# Side-chain changes in a helical minibinder for a Spirosoma DNA polymerase subunit beta

The site on this target, DNA polymerase subunit beta from Spirosoma, posed a mixed chemical problem. It combined a largely nonpolar helical face with strands and loops in which acidic, basic and greasy side chains lay close together. A binder had to cover the nonpolar surface while accommodating the polar groups around it.

Target sequence: MKTPTKPAINPAIEPIVREFKAALQDLYGDRLREVVLYGSYARGDYHDESDIDLMVVLNDERINTITEVFRLSDLTMNVILQYGKAISPLPVEARKYATSLMPVYQNARKEGFIL

Starting binder, 76 residues: MSKKEKKKERKRRKLMRLLVIFAELFYAYELAKKQLKALEEMNKEEFKEDIEEIEEEEEELEIAMEELAEKIKKLQ

This is the structural model for those sequences.
Amino acid sequence: MKTPTKPAINPAIEPIVREFKAALQDLYGDRLREVVLYGSYARGDYHDESDIDLMVVLNDERINTITEVFRLSDLTMNVILQYGKAISPLPVEARKYATSLMPVYQNARKEGFIL
Amino acid sequence: MSKKEKKKERKRRKLMRLLVIFAELFYAYELAKKQLKALEEMNKEEFKEDIEEIEEEEEELEIAMEELAEKIKKLQ
């Protein structure tokens, strides 16, 4: 099966997002299914003020977005403090991410980079 | 660092954490609004269940942001 050609991940942010994924792995353990870079940084049309959009795909059958945002907030804060970059993590159940027809999930599956 | 300076620094970090959480909830809230508009324009009846789910999440996010705003005010 052929993989579509995509722009490469911006070298300026790639180490940052891979470090963030490693921290998520420590936080979530087996709950973490995958982390997907999507949005403007995945498409290549970002600007200086663009957030780094990351889908945080969790193996749970059901999650509460607010709960998970509180849980991962220290990691997001640390990236701002260390790198001056805003990450916008979006937690989602793996089943919803895989099957939902909502545009945000369709676009992430189509354009995203699995980290 | 003095005891007073350590307490002030802990308060500053707590405030920053709440602001980060607020920003992330706001992003999710704005995304919910965009997804609602997109689904309604595609086919409101076909996506009725998805729309209702997003509307419920939007309301929960709004309430959470309001509660967080009050906590932030208390720290300032």

All structures and binding outcomes described here were computed, not measured. The binder met the target with two helices, the first contributing positions such as 16 to 39 and the second 47 to 64. Each trial applied several changes together to the reference, meaning the best design so far, which was initially the starting binder. Changes always refer to binder residues, and the partners they touched belong to the target.

## Trial 1: R17K, Q35F, L61A

On the first helix, R17 formed a salt bridge with target D74, while Q35 lay against M102, P103 and V104 and hydrogen-bonded to the V104 backbone. On the second, L61 touched I66.

Predicted binding dropped sharply with these changes. No reliable bound structure emerged, so contacts could not explain the result, although phenylalanine cannot supply glutamine's side-chain hydrogen bond.

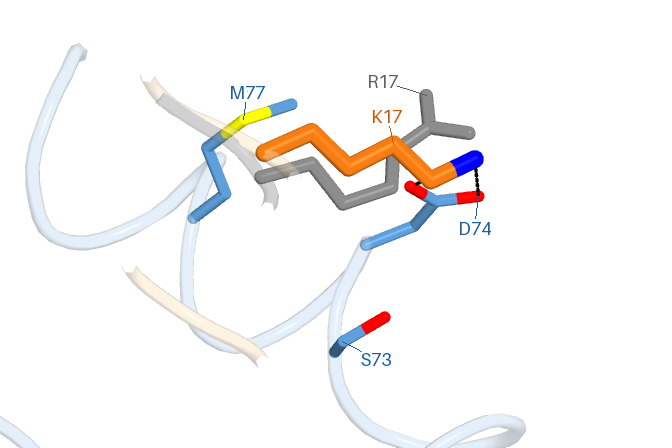
R17K near target S73, D74 and M77, with the old side chain gray, the new one orange and target residues blue. Dashes in these pictures mark polar contacts in a single prediction; only those that persist from model to model count as bonds in the text.

## Trial 2: R13T, Q35R, M42K, E60L

Q35 held the target's M102–V104 segment. The other residues were peripheral: R13 grazed M77, N78 and L81, M42 grazed P103, and E60 grazed N64 and I66.

The computed effect on binding was strongly negative. R35 retained only V104 and lost the backbone hydrogen bond, and several contacts farther along the first helix disappeared. Arginine may have fitted this segment poorly.

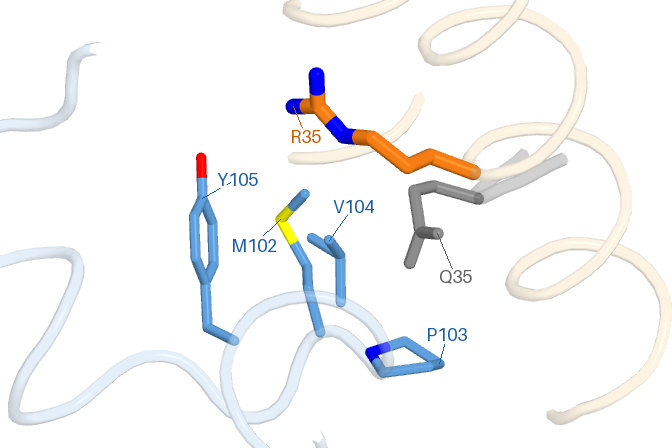
Q35R beside target M102, P103, V104 and Y105.

## Trial 3: Y27K, Q35E, A64V

Y27, midway along the first helix, hydrogen-bonded to target Y38 and D53 and touched S88. Q35 held M102–V104, and A64 touched I66.

According to the prediction, the binder became better at holding the target, and this design became the reference. K27 formed a salt bridge with D51 and a hydrogen bond with S88. E35 paired with K96 while keeping M102, and V64 reached F70 as well as I66. Complementary charges and fuller nonpolar packing probably helped, although their shares could not be separated.

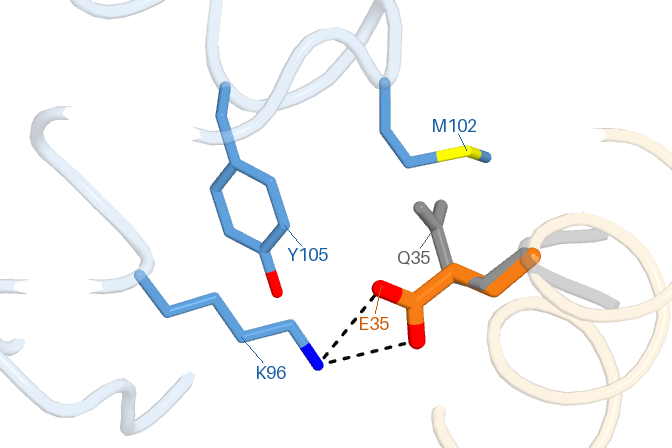
Q35E near target K96, M102 and Y105, with the old binder laid onto the new pose.

## Trial 4: E24S, K27R, A38F, V64L

E24 touched target V69 and hydrogen-bonded to S88, and K27 engaged D51 and S88. A38 skimmed M102, while V64 covered I66 and F70.

Modelled binding stayed about level, and the reference was kept. R27 preserved lysine's polar interactions, suggesting that either basic residue suited this acidic spot. F38 gained packing against L101 and M102, which may have offset S24 losing S88 and L64 losing I66.

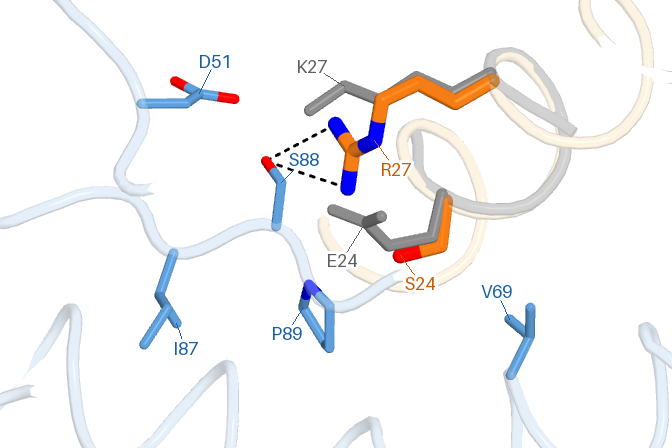
E24S and K27R near target D51, V69, S88 and P89.

## Trial 5: K34V, E35T, V64Y

K34 brushed target M102, E35 touched M102 and paired with K96, and V64 covered I66 and F70.

The predicted effect on binding was strongly negative. V34 had no stable partner, and the short, neutral T35 kept M102 but lost K96. Both Y64 and the binder's neighboring L68 were left without F70, so the large ring may have disturbed the second helix's fit.

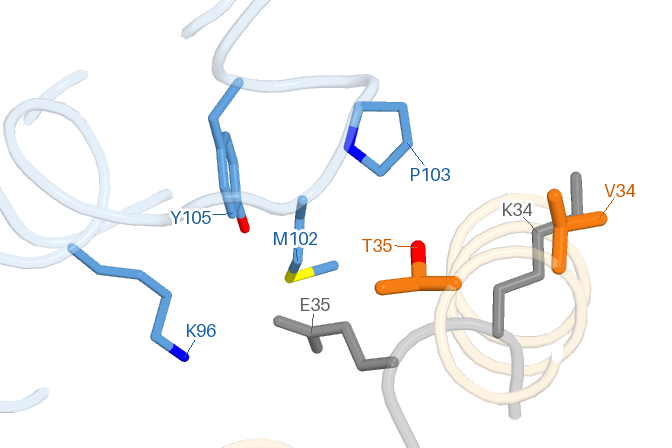
E35T and K34V near target K96, M102, P103 and Y105.

## Trial 6: R17K, I21V, K27Y, E60V

R17 paired with target D74 and touched M77, and I21 lay against F70 and S73. K27 engaged D51 and S88, and E60 touched I66.

The prediction made this binder worse at holding the target. K17 kept the salt bridge, V21 touched V69 and F70, and V60 kept I66. Y27, however, touched only L90, making the lost positive charge beside D51 a likely cause.

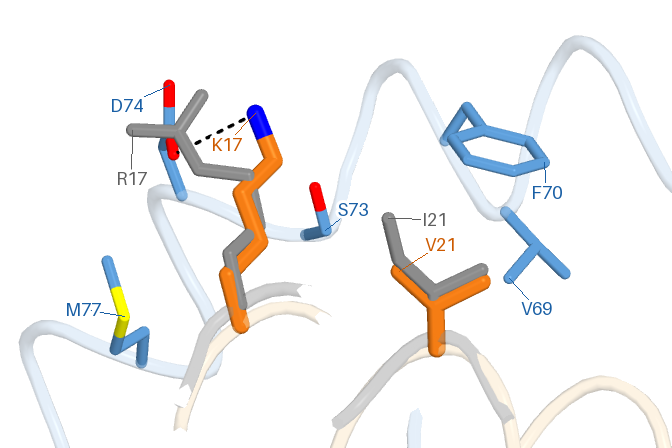
R17K and I21V near target V69, F70, S73, D74 and M77.

## Trial 7: V20N, E24F, A28K, V64L

V20 touched target T76, E24 touched V69 and S88, A28 grazed T65, and V64 covered I66 and F70.

Computed binding fell steeply, and the pose shifted. N20 made hydrogen bonds to T76 and the S73 backbone, F24 spread across V69, L72, T76 and P89, and L64 kept only I66. K28 lay against the nonpolar L90. Added bulk or an ill-placed charge may have displaced the helix, costing the contacts of M16 with target M77 and L25 with target I66.

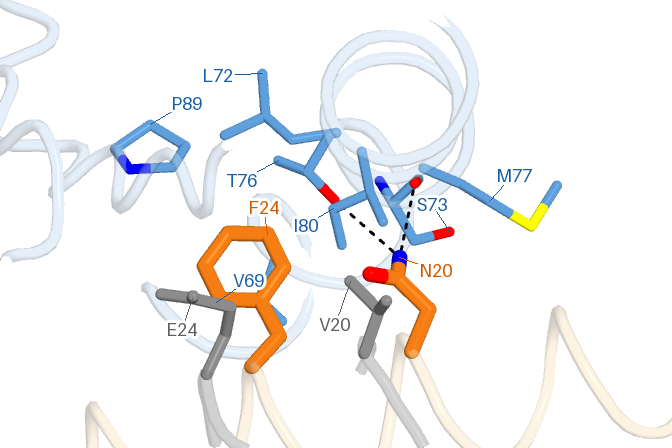
E24F and V20N near target V69, L72, S73, T76, M77 and P89.

## Trial 8: L25I, L31F, E53M, E60Q

L25 covered target I66 and V69, and L31 covered L90 and V104. On the second helix, E53 paired with R62 and E60 touched I66.

The modelled effect on binding was negative. I25 kept its partners, but F31 exchanged L90 for M102 and Y105, and Q60 only grazed I66. M53 touched R62 without a complementary charge. Losing the L90 packing or the salt bridge could have accounted for the decline.

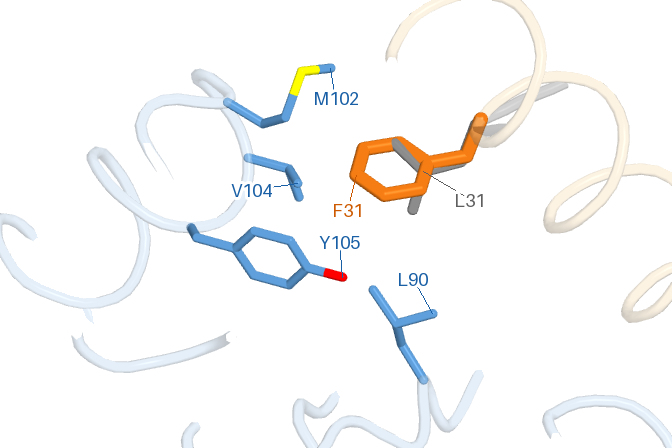
L31F among target L90, M102, V104 and Y105.

## Trial 9: R17M, L25T, E60F, V64Y

R17 paired with target D74 and touched M77. L25, E60 and V64 surrounded I66, with L25 also reaching V69 and V64 reaching F70.

The binder was predicted to hold the target far less well. M17 lay along S73, D74 and M77 but could not form a salt bridge. T25 and F60 made only glancing contacts, and Y64 again missed F70. Both charge pairing and nonpolar coverage appeared to suffer.

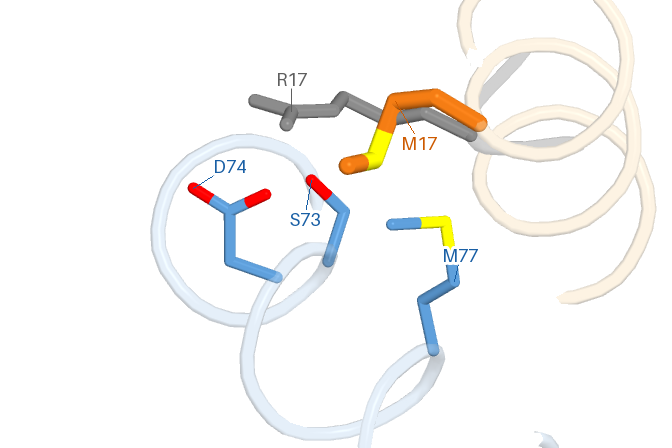
R17M beside target S73, D74 and M77.

## Trial 10: I21L, E24L, E60Q

I21 touched target F70 and S73, E24 touched V69 and hydrogen-bonded to S88, and E60 touched I66.

Predicted binding remained about level, leaving the reference in place. L21 added V69, L24 added T76 and P89, and Q60 loosened from I66. The binder's K27 switched from target D51 to D53. The extra packing may have balanced the lost hydrogen bond at position 24.

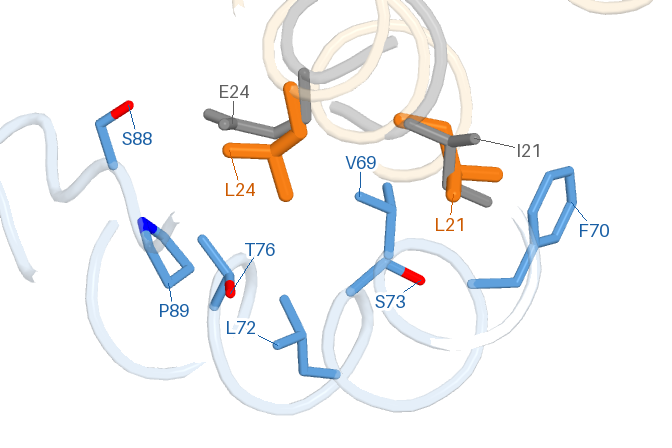
E24L and I21L near target V69, F70, S73, T76, S88 and P89.

## Trial 11: R17V, L31R, L61A

R17 paired with target D74 and touched M77, L31 covered L90 and V104, and L61 touched I66.

The computed effect on binding was strongly negative. V17 kept only M77, R31 kept only L90, and A61 scarcely reached I66. E35 also lost its pairing with target K96. A charge in a greasy patch, combined with two shortened side chains, probably weakened the interface in several places.

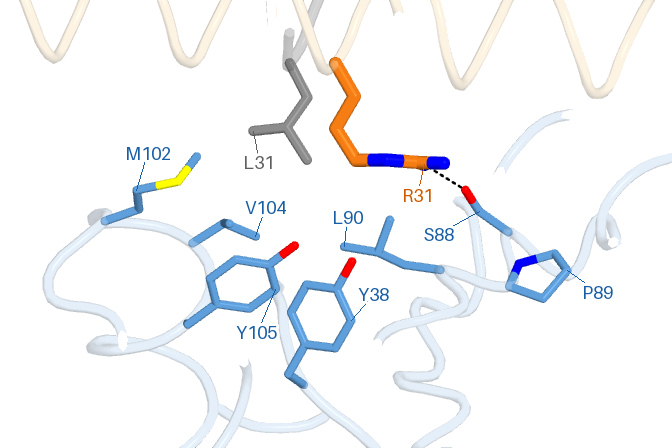
L31R near target Y38, L90, M102, V104 and Y105.

## Trial 12: M16F, L39M, E57L

M16 covered target M77 and L81, L39 had no consistent partner, and E57 hydrogen-bonded to T65.

According to the prediction, the binder held the target about as well as the reference, which was retained. F16 added I80, M39 reached M102, and L57 lay against T65 and I66. These gains may have been cancelled by losses around binder positions 20 and 24.

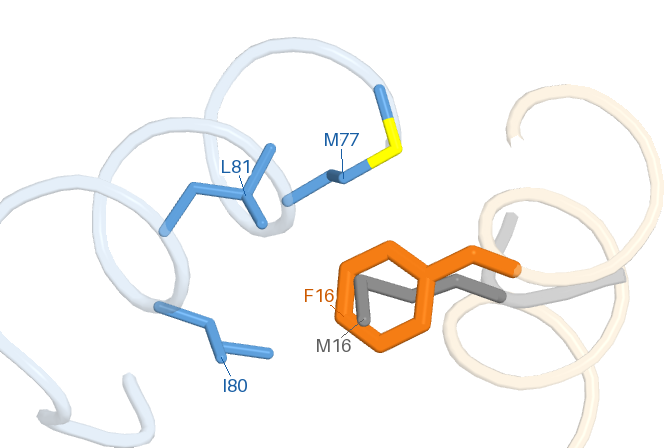
M16F against target M77, I80 and L81.

## Trial 13: M16L, E24L, L31A, V64G

M16 touched target M77 and L81, and E24 touched V69 and S88. L31 covered L90 and V104, and V64 covered I66 and F70.

Modelled binding dropped. L16 kept its partners, and L24, already tolerated in trial 10, added P89. A31 and G64 made only faint contacts, so the loss of nonpolar bulk was the likelier cause. Glycine also tends to destabilize helices.

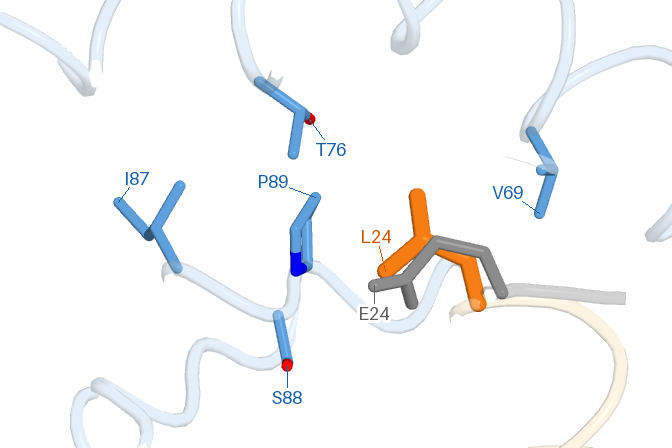
E24L near target V69, T76, S88 and P89.

## Trial 14: R13V, E35W, E60W

R13 brushed target M77, E35 paired with K96 and touched M102, and E60 touched I66.

The predicted effect on binding was strongly negative. V13 settled against M77 and W35 against L101 and M102, while W60 only skimmed I66. The indole ring apparently did not compensate for losing glutamate's polar interaction at position 35.

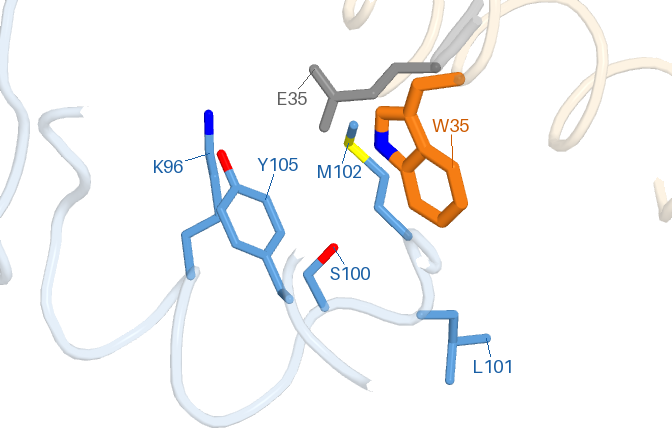
E35W near target K96, L101, M102 and Y105.

## Trial 15: E24N, E58M, E60A

E24 touched target V69 and hydrogen-bonded to S88, E58 had no consistent partner, and E60 touched I66.

The prediction left the binder about equally able to hold the target, and the reference stood. N24 kept only V69, M58 found no partner, and A60 scarcely reached I66. None of these glutamates appeared essential.

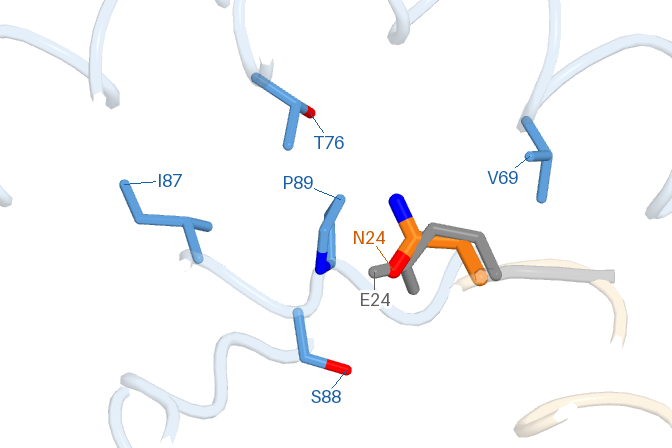
E24N near target V69, T76, S88 and P89.

## Trial 16: R13L, M16L, E35R, L68M

R13 grazed target M77, and M16 covered M77 and L81. E35 paired with K96 and touched M102, while L68 touched F70.

Computed binding declined. L13 gained L81, and L16 and M68 kept their partners. R35 still touched M102 but placed a positive charge close to K96, so repulsion was a plausible cause.

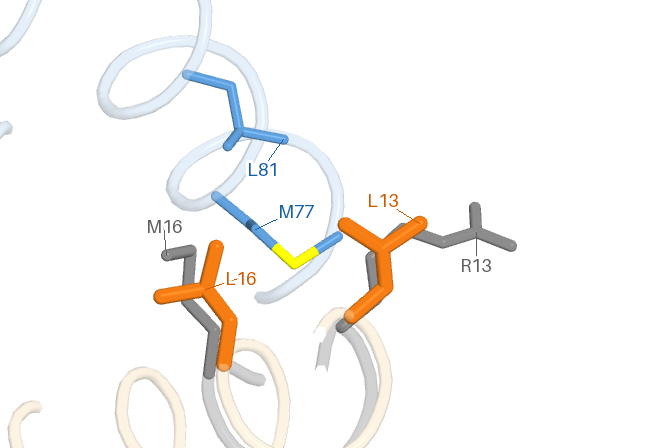
M16L and R13L beside target M77 and L81.

## Trial 17: S2Y, E24N, A28I, E57L

S2, in a loop at the binder's N-terminus, had no stable partner. E24 touched target V69 and S88, A28 grazed T65, and E57 hydrogen-bonded to T65.

The modelled effect on binding was positive, and this design became the reference. I28 spanned T65 and L90, L57 touched I66, N24 touched P89, and Y2 remained without a partner. K27 now paired with both target D51 and D53, while E35 exchanged K96 for P103 and a hydrogen bond to the V104 backbone. Because E24N and E57L had each appeared in neutral trials, space filled by I28 was a plausible explanation, although no trial isolated it.

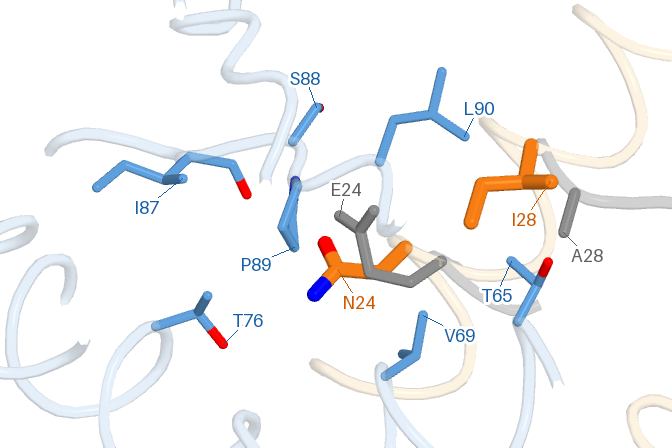
E24N and A28I near target T65, V69, S88, P89 and L90.

## Trial 18: K27L, E35W, L68K

K27 engaged target D51, D53 and S88. E35 lay along M102–V104 with its backbone hydrogen bond, and L68 touched F70.

The binder was predicted to be far worse at holding the target. L27 lost its polar interactions, and W35 touched L90, M102 and V104 without the hydrogen bond. K68 kept F70. The binder's L31 lost both L90 and V104, suggesting that tryptophan had crowded it out.

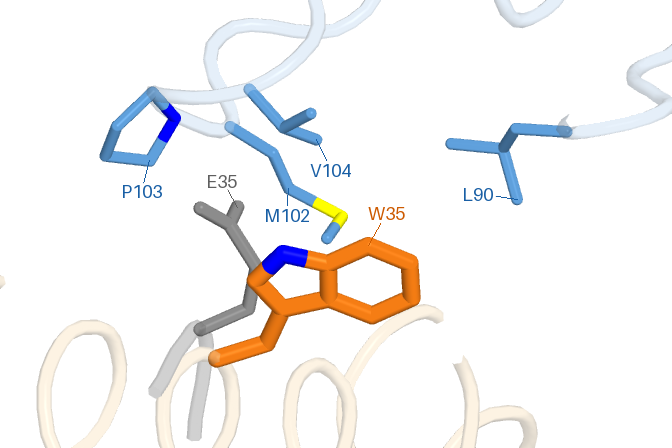
E35W among target L90, M102, P103 and V104.

## Trial 19: N24I, L25V, I28Y, E53A

N24 touched target P89, L25 covered I66 and V69, and I28 spanned T65 and L90. E53 paired with R62 and K96.

Predicted binding dropped sharply. I24 touched V69 and T76, and Y28 hydrogen-bonded to the backbone of P89 and L90. However, V25 only grazed V69, A53 lost its salt bridges, and L31 lost target L90. The new hydrogen bonds apparently could not offset these losses.

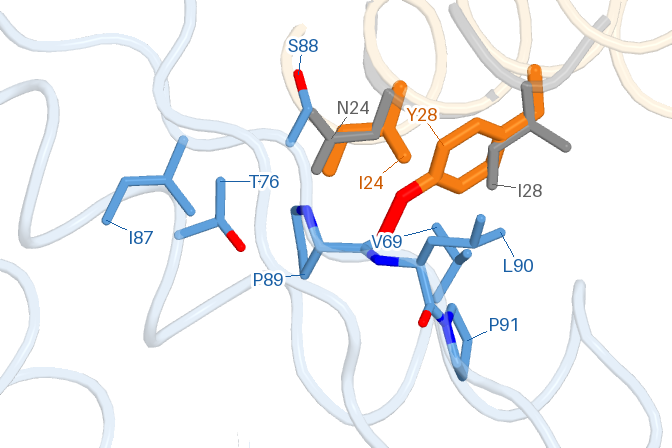
I28Y and N24I near target V69, T76, P89 and L90.

## The best design and the target's preferences

The best design came from trial 17 and carried S2Y, E24N, Y27K, A28I, Q35E, E57L and A64V. It had a confidently modelled interface and was predicted to bind far better than the starting binder.

Final sequence: MYKKEKKKERKRRKLMRLLVIFANLFKIYELAKKELKALEEMNKEEFKEDIEEIEELEEELEIVMEELAEKIKKLQ

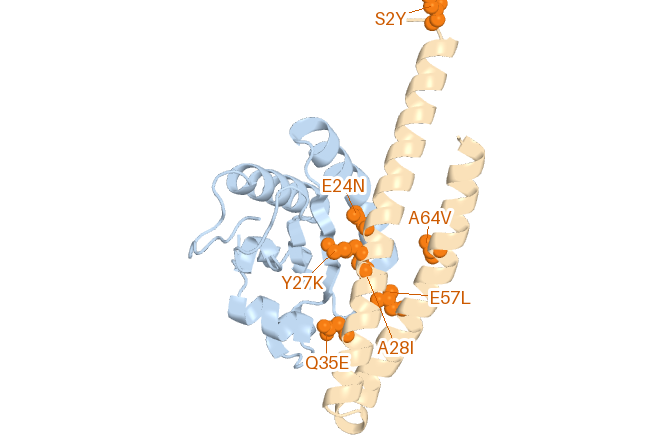
The final complex, with the target pale blue, the binder pale orange and side chains that differ from the start shown as orange spheres.

Because changes were always made in groups, preferences at single positions remained inferences. The predictions favored a core of medium-sized aliphatic side chains: binder L25, L61 and V64 around target I66, I21 and V64 against F70, I28 between T65 and L90, and L31 across L90 and V104. Methionine or phenylalanine at position 16 covered target M77 and L81.

Around this core, they favored arginine at 17 for target D74, lysine or arginine at 27 for the acidic D51 and D53 region, and glutamate at 53 for target R62 and K96. Position 35 was best served by glutamate, which could engage either K96 or the V104 backbone. Positions 24 and 60 tolerated several side chains.

The predictions disfavored shrinking positions 25, 31, 61 or 64, placing positive charge or aromatic rings at 28, 31 or 35, putting tyrosine at 64, and removing the charge at 17, 27 or 53. Fitting the available space and matching nearby polar groups appeared to matter more than adding bulk.